# Side-chain changes in a nanobody against a RelE/ParE family toxin

The target is a type II toxin-antitoxin system RelE/ParE family toxin from the Terrabacteria group.

Target sequence: MTYTITILRRAQKELSDLPQDYYTRVRDEIRKLAEEPRPNGSKKLAGRSGWRIRVGSYRVVYEIDDASCLIIIMHIGHRRDVYR

Starting nanobody, numbered sequentially along the chain: QVQLQESGGGLVQAGGSLRLSCAVSGSVSSINSVGWYRQAPGKQREFVASIKSSGGTDYRDSVKGRFTISRDNAKNTVYLQMNSLKPEDTAVYYCNAVMFFTVDPRIKDDYWGQGTQVTVSS

In silico complex, binder last:
Amino acid sequence: MTYTITILRRAQKELSDLPQDYYTRVRDEIRKLAEEPRPNGSKKLAGRSGWRIRVGSYRVVYEIDDASCLIIIMHIGHRRDVYR
Amino acid sequence: QVQLQESGGGLVQAGGSLRLSCAVSGSVSSINSVGWYRQAPGKQREFVASIKSSGGTDYRDSVKGRFTISRDNAKNTVYLQMNSLKPEDTAVYYCNAVMFFTVDPRIKDDYWGQGTQVTVSS
């Protein structure tokens, strides 16, 4: 089952602003979500909707719509700031 | 499609300088960043420097203060000014273009040049 990935404008800017090595690492991990929306190490967020994966010091926050096979990339940021 | 053409490599004595050029053509408006990687024989390819379309720059720690990346938008060319060169800077230097994230399967995530040799003698 392959999911369609959509990225919010805010998250696209956050991705584009990452240091180069992190940009490519985060991009590659985001693309993997299309084949496995809930990879090992993913977590459902407490106290809010959505999921997150870790890429080094950065976190990717996303929503999963299983009915539509859709992933929405909501927010990308440093672990101390990404949940704000 | 993006094409990258490197130039400016060569042989230089330690302490010397070189300027690498990467001429960029094709879908340049879709590029997030252009940068340089290098690979010495028997070693993994490593990041050197990059410049974003927004203007931000990143450098490998070992080259900060010695290398400067810059861009000439009129020529669609990215430069790497390499000063205070050391023998450990010897490598093939590759230009790389990293594209904005897209779901369009016709657009690759990144493109690479053919490489240009930089040799720093002691």

All structures and changes in binding described here are computed by a model, and none is measured in the laboratory.

## 1. N32G and S33K

The starting nanobody is the first baseline. In its CDR1 loop, N32G removes a side chain that hydrogen-bonds to target Ser16 and rests against target Tyr23, while S33K replaces a hydrogen-bond partner of target Gln20.

The mutant is predicted to bind far worse and is discarded. The model cannot place it reliably, perhaps because glycine offers no side chain and lysine is too long to reproduce serine's bond.

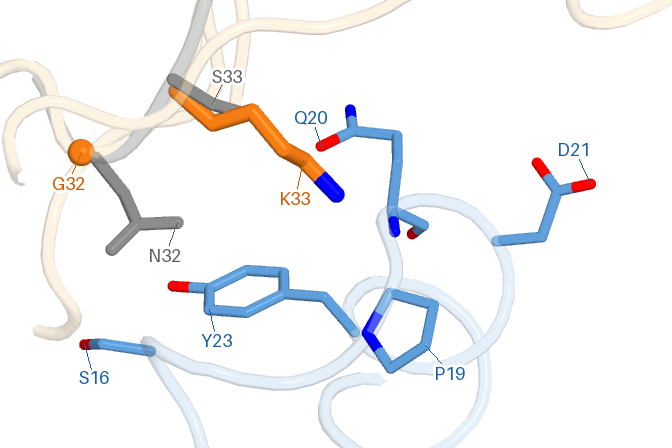
N32G and S33K near target Ser16, Gln20 and Tyr23, with old side chains gray, new ones orange and target residues blue. Each close-up shows one of several predicted models, with close polar atoms joined by dashes; the text follows the consensus of the predictions, so the two can differ.

## 2. N32S and F101W

N32S shortens the side chain that meets target Ser16 and Tyr23. F101W enlarges a CDR3 ring lodged among target Ile5, Ile7, Leu15, Arg27, Ile30 and Arg31.

By the model, this mutant is far less likely to bind, so the baseline stands. No dependable complex emerges. Tryptophan may overfill the largely hydrophobic pocket, although the loss of asparagine could also contribute.

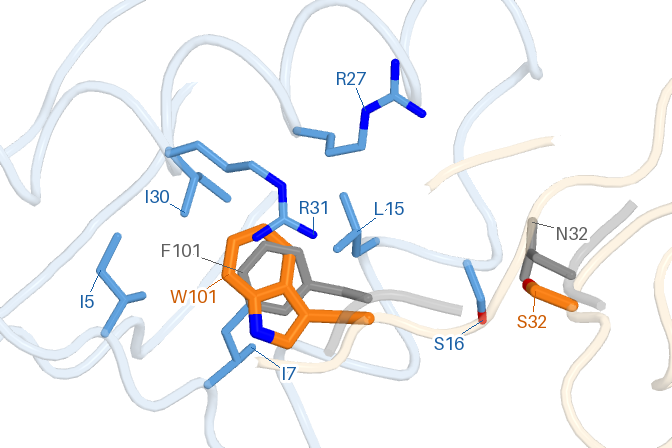
F101W and N32S with target Ile5, Ile7, Leu15, Ser16 and Ile30.

## 3. S50T and F101K

S50T adds a methyl group to a CDR2 residue lying against target Gln20. F101K replaces the pocket phenylalanine with a charged chain.

The pair is predicted to bind much worse and is dropped. Its placement is uncertain, but burying a charge among aliphatic side chains and beside arginines is probably costly.

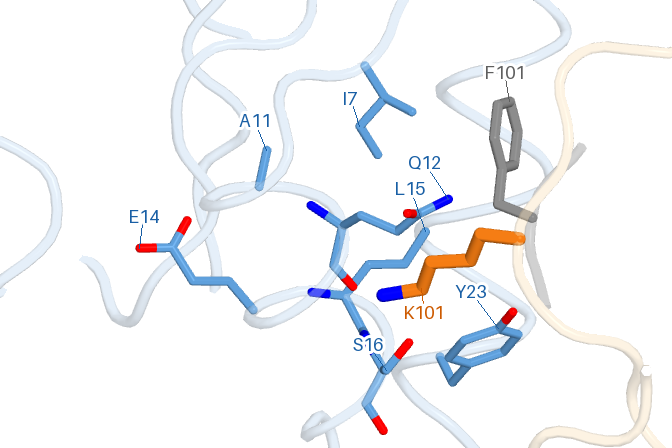
F101K with target Ile7, Gln12, Leu15 and Tyr23.

## 4. D58K and D109S

D58K reverses the charge of a CDR2 residue that touches target Pro19 and hydrogen-bonds to the backbone of target Gln20. D109S removes a CDR3 carboxylate that forms salt bridges with target Arg27 and Arg31.

Binding becomes far less likely in the model, and neither change is kept. There is no convincing bound arrangement. Lost attraction to the arginines is a plausible cause, though its effect cannot be separated from that of the lysine.

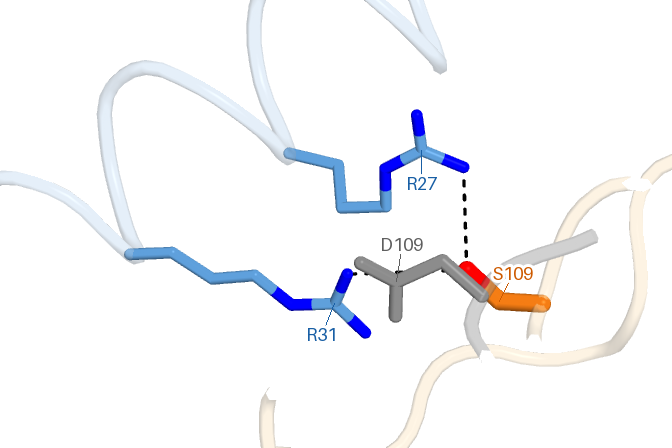
D109S with target Arg27 and Arg31.

## 5. V98A and D109K

V98A trims a CDR3 side chain that sits against target Tyr23 and Thr24. D109K makes the partner of target Arg27 and Arg31 positive.

Predicted to bind far worse, the mutant is set aside. It has no trustworthy docked position. Lysine would be expected to repel the arginines, and alanine may leave a gap against the target helix.

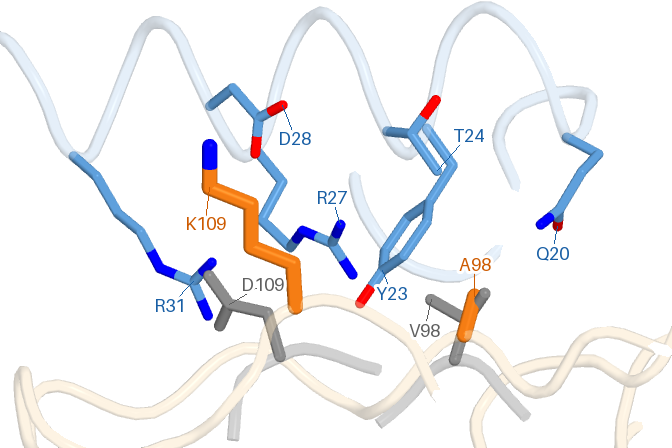
D109K and V98A with target Tyr23, Thr24, Arg27 and Arg31.

## 6. K52R and M99N

K52R alters a CDR2 lysine that hydrogen-bonds to the backbone of target Ser16 and Leu18 and touches target Asp17. M99N alters a CDR3 residue whose backbone bonds to target Tyr23.

This mutant is predicted to bind better and becomes the baseline. Binder Arg52 lies against target Asp17 and Leu18 without the lysine's hydrogen bonds, while Asn99 keeps the backbone bond. Target Gln20 gains hydrogen bonds to the backbone of binder Val34 and Gly35 and contact with Ser33, while losing binder Phe47 and Asp58. A closer fit of CDR1 around this glutamine may explain the gain, which cannot be assigned to either change alone.

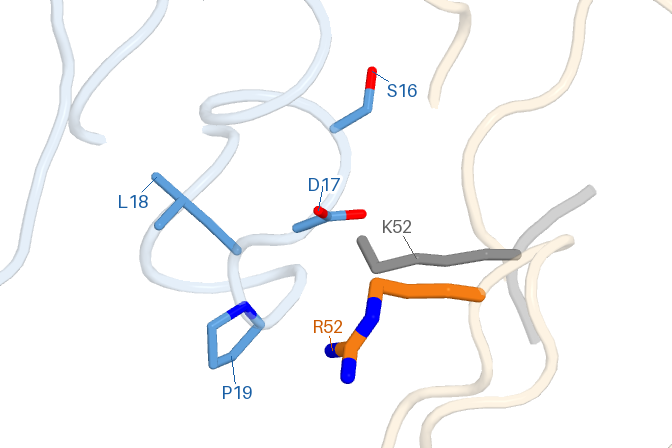
K52R with target Ser16, Asp17, Leu18 and Pro19.

## 7. S33N and F100E

S33N enlarges the serine that touches and hydrogen-bonds to target Gln20. F100E substitutes an acid for a CDR3 ring resting on target Ser16.

The model finds the mutant far less likely to bind, and mutant 6 remains the baseline. No new contacts can be read with confidence. Asparagine might crowd the target glutamine, and glutamate lacks the ring's broad nonpolar face.

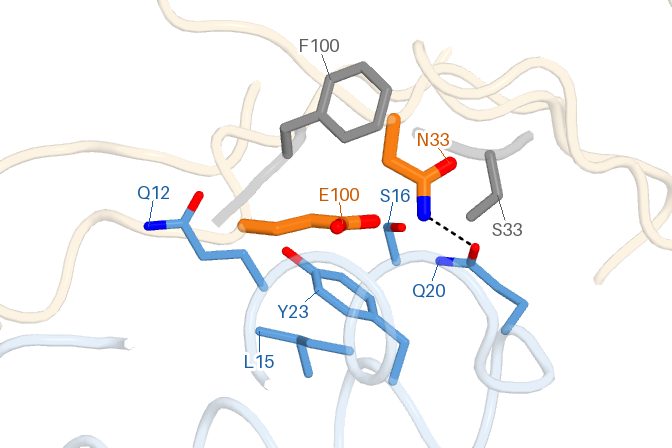
F100E and S33N with target Gln12, Ser16, Gln20 and Tyr23.

## 8. S50R and V103W

S50R lengthens the residue beside target Gln20, and V103W enlarges a CDR3 residue touching target Ile5.

The mutant is predicted to bind worse and is not retained. Binder Arg50 hydrogen-bonds to target Gln20 and the backbone of target Ser16 and Leu18. Binder Trp103 touches target Ile5 and Arg31 and pairs its backbone with that of Ile5. However, the nanobody shifts, and its Asn32 trades its side-chain contacts with target Ser16 and Tyr23 for other hydrogen bonds. The added bulk seems to win local contacts at the expense of the overall fit.

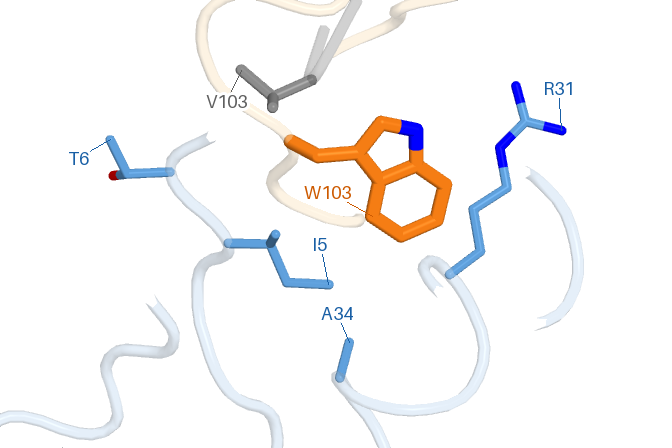
V103W with target Ile5, Thr6, Arg31 and Ala34.

## 9. F100K and F101S

F100K removes the ring on target Ser16. F101S removes its neighbor from the pocket formed by target Ile7, Leu15, Arg27, Ile30 and Arg31.

The result is far less likely to bind, by the model, and the baseline holds. No bound orientation is well supported, plausibly because serine leaves the pocket empty and the loop loses much of its hydrophobic surface.

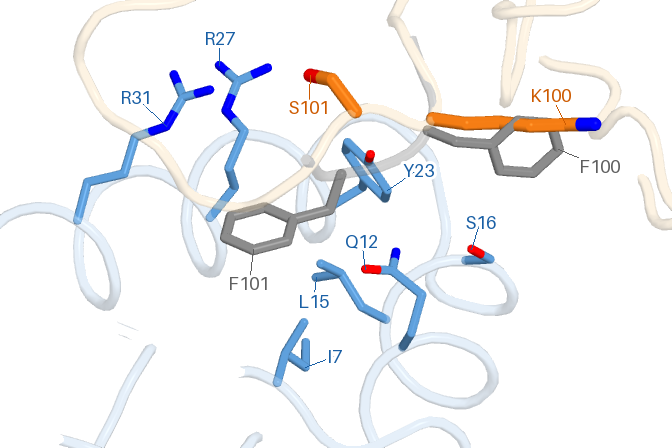
F101S and F100K with target Ile7, Leu15, Ser16, Arg27 and Arg31.

## 10. R52F and D110N

R52F removes the positive charge beside target Asp17 and Leu18. D110N neutralizes a CDR3 aspartate that forms a salt bridge with target Arg27.

The mutant is predicted to bind far worse, and both changes are abandoned. The complex is poorly defined. Each change gives up a complementary charge, so either may be responsible.

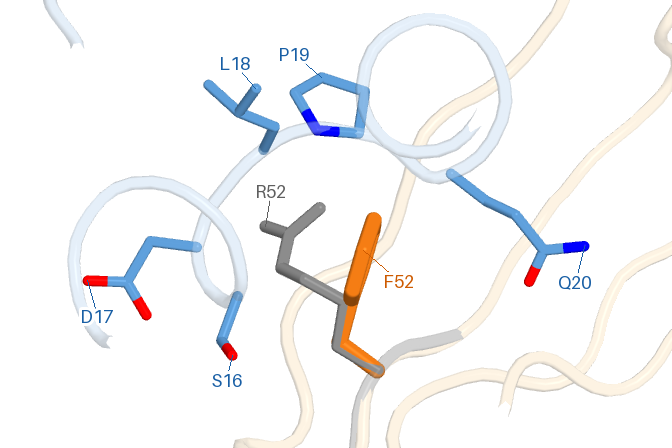
R52F with target Ser16, Asp17, Leu18 and Pro19.

## 11. R52K and N99P

R52K restores lysine beside target Asp17 and Leu18. N99P puts proline where the binder backbone bonds to target Tyr23.

By the model, this combination is less likely to bind, so mutant 6 stays. Binder Lys52 recovers its bonds to the target backbone, and Pro99 preserves the bond to target Tyr23. Yet binder Asn32 loses its hydrogen bond to target Ser16 and its contact with target Tyr23, and binder Ser33 no longer nestles against target Gln20. Proline may constrain CDR3 unfavorably, but its effect is not isolated.

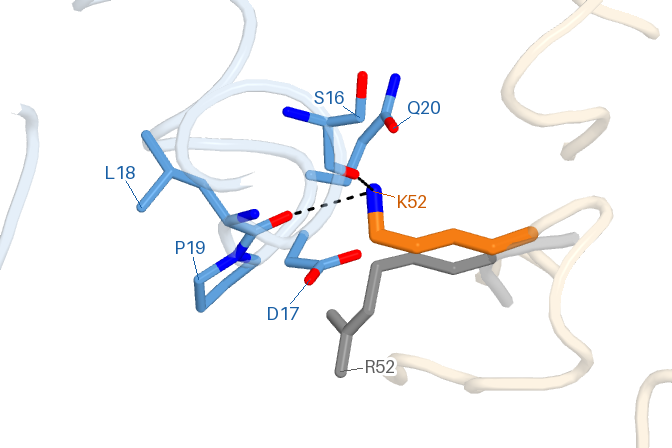
R52K with target Ser16, Asp17, Leu18 and Gln20.

## 12. D58S and F100L

D58S shortens the residue touching target Pro19, and F100L exchanges the ring on target Ser16 for a branched aliphatic chain.

The mutant is predicted to bind much worse and is rejected. With no reliable complex, contacts cannot explain why. Hydrophobicity alone may be insufficient at binder position 100, or serine may cover the target proline poorly.

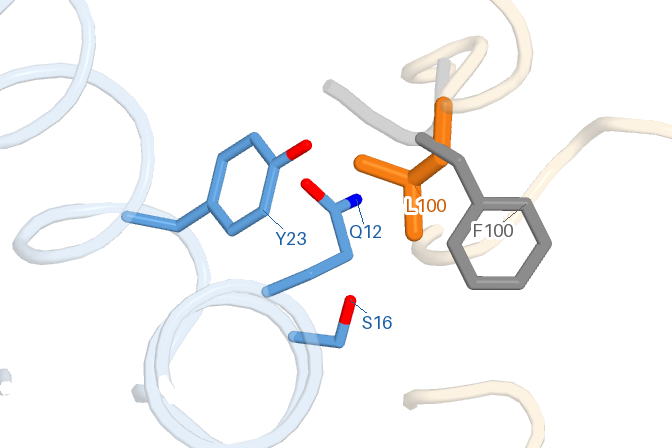
F100L with target Gln12, Ser16 and Tyr23.

## 13. R52K and I107A

R52K again replaces the arginine against target Asp17 and Leu18. I107A trims a CDR3 residue that has no consistent contact with the target.

The model makes this mutant more likely to bind, and it becomes the baseline. Binder Lys52 bonds to the backbone of target Ser16 and Leu18, while Ala107 only grazes target Arg31. Binder Val103 now reaches target Thr6 and Ile7, and the backbone of binder Asp104 bonds to target Arg31. Binder Asn32 loses the same contacts as in mutant 11, so those losses alone do not explain that result. Since both mutants carry Lys52, their difference lies at positions 99 and 107. Alanine may let CDR3 settle closer to the target strand.

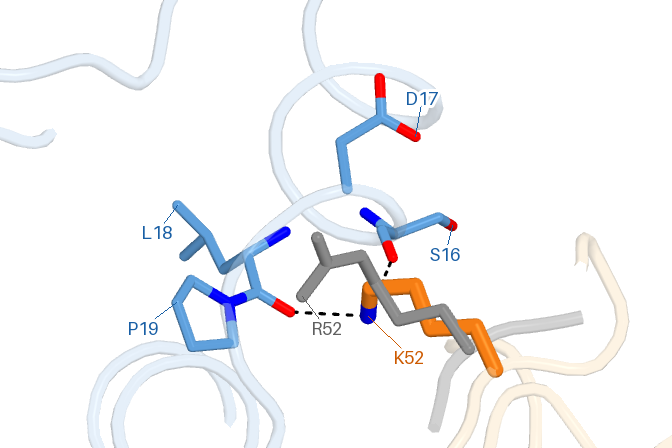
R52K with target Ser16, Asp17, Leu18 and Pro19.

## 14. D58G and F100P

D58G deletes the side chain on target Pro19, and F100P replaces the phenylalanine on target Ser16.

Far less likely to bind by the model, this mutant leaves mutant 13 as the baseline. Its position on the target is unresolved. Besides removing contact surface, glycine may loosen CDR2 and proline may distort CDR3.

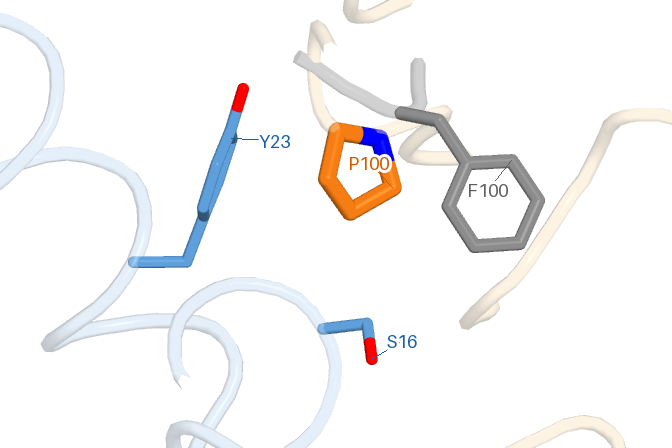
F100P with target Ser16 and Tyr23.

## 15. F101L and D109G

F101L shrinks the residue among target Ile7, Leu15, Arg27 and Arg31. D109G removes the carboxylate paired with those arginines.

The mutant is predicted to bind far worse and goes no further. The model settles on no clear complex. Both changes probably weaken the same patch, one through poorer filling and the other through lost charge pairing.

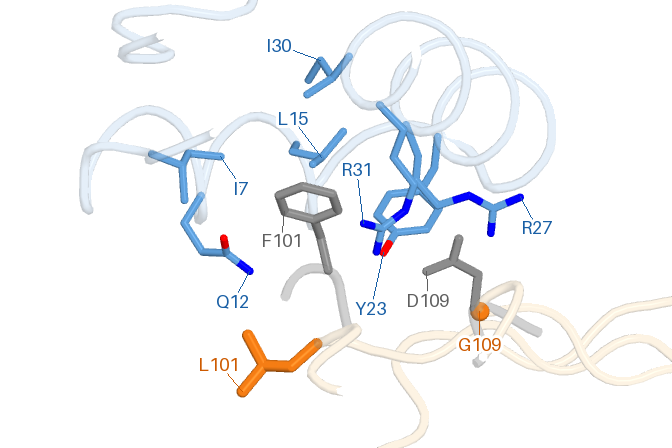
F101L and D109G with target Ile7, Leu15, Arg27 and Arg31.

## 16. D58Y and T102S

D58Y replaces the aspartate against target Pro19. T102S takes a methyl group from a CDR3 residue whose backbone bonds to target Arg31.

This mutant is predicted to bind better and is adopted as the baseline. Binder Tyr58 rests on the proline and Ser102 retains the backbone bond, although binder Asp104 loses its bond to target Arg31. The contacts alone do not explain the gain. Aromatic rings often stack well on proline, which makes tyrosine a plausible but unproven contributor.

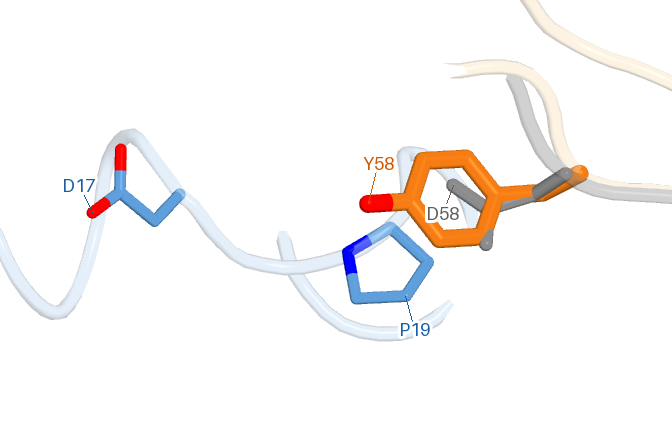
D58Y with target Asp17 and Pro19.

## 17. F101Y and S102F

F101Y adds a hydroxyl to the ring among target Ile7, Leu15 and Ile30. S102F adds bulk where the binder backbone meets target Arg31.

In the model the mutant is far less likely to bind, and mutant 16 is kept. No credible interface is found. The hydroxyl may be buried without a partner, and the extra ring may crowd the loop.

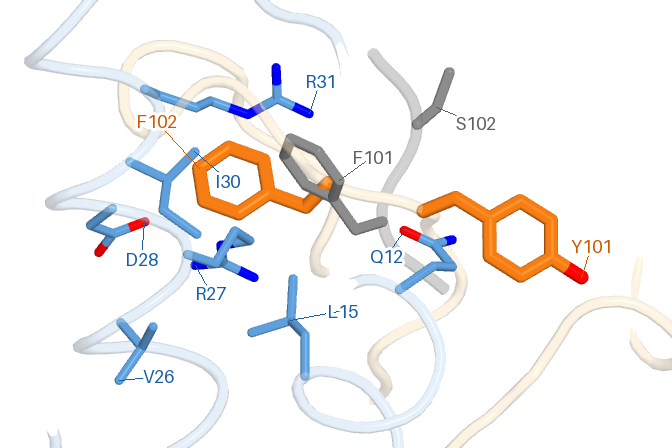
F101Y and S102F with target Leu15, Arg27, Ile30 and Arg31.

## 18. F101Y and V103T

The same pocket change, F101Y, accompanies V103T, which adds polarity to the residue lying along target Ile5, Thr6 and Ile7.

The pair is predicted to bind far worse and is discarded. Its binding geometry is uncertain. The shared outcome with mutant 17 casts suspicion on tyrosine, although threonine may also suit the target isoleucines poorly.

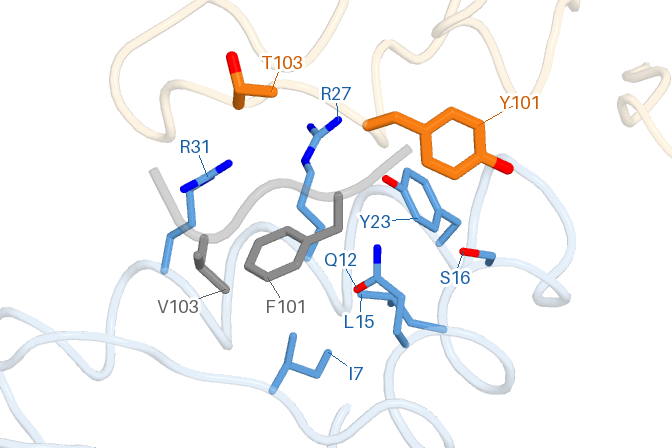
F101Y and V103T with target Ile7, Leu15, Arg27 and Arg31.

## 19. S102E and D104V

S102E places an acid on the residue whose backbone bonds to target Arg31. D104V removes a CDR3 acid that only brushes the same arginine.

By the model, binding is far less likely, and the baseline is unchanged. There is no dependable structure, and the old side-chain contacts offer little explanation. An altered loop shape is one possibility.

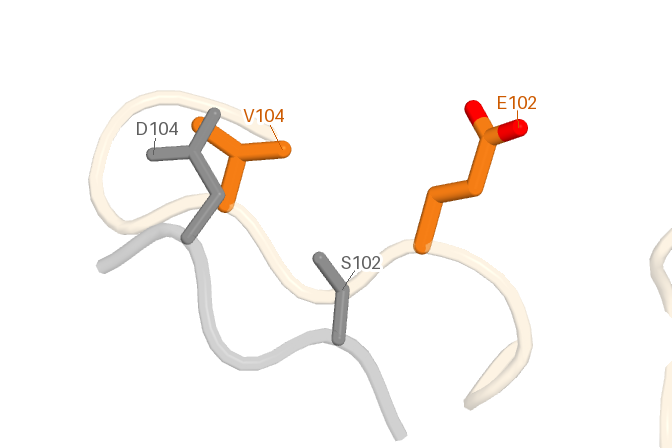
The binder changes S102E and D104V.

## The resulting design and what the predictions favor

The best design is mutant 16, which carries D58Y, M99N, T102S and I107A, with position 52 back to lysine. It is predicted to bind far better than the starting nanobody, and its interface is modelled with confidence.

Final sequence: QVQLQESGGGLVQAGGSLRLSCAVSGSVSSINSVGWYRQAPGKQREFVASIKSSGGTYYRDSVKGRFTISRDNAKNTVYLQMNSLKPEDTAVYYCNAVNFFSVDPRAKDDYWGQGTQVTVSS

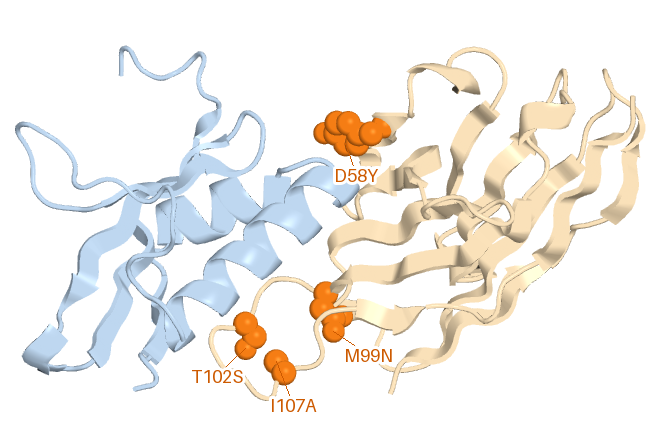
The final complex, with the target pale blue, the binder pale orange and the side chains that differ from the start as orange spheres.

The predictions favor a CDR3 that places Phe101 in the pocket lined by target Ile7, Leu15 and Ile30, flanked by Phe100 on target Ser16 and Val103 along the target strand. Acids at binder positions 109 and 110 complement target Arg27, with Asp109 also reaching target Arg31. Asparagine at binder position 99 and small residues at 102 and 107 accompany the gains.

Around target Gln20, the favored binder keeps the small Ser33 and Ser50 and offers backbone hydrogen bonds from CDR1. It also presents lysine or arginine at position 52 to target Asp17, and tyrosine at 58 to target Pro19.

The predictions argue against replacing either CDR3 phenylalanine, removing the acids at 109 and 110, putting proline at 99 or 100, or adding bulk at 50 and 103 together. Because every mutant pairs two changes, these preferences are inferences, best supported where different mutants agree, as at binder positions 100, 101 and 109.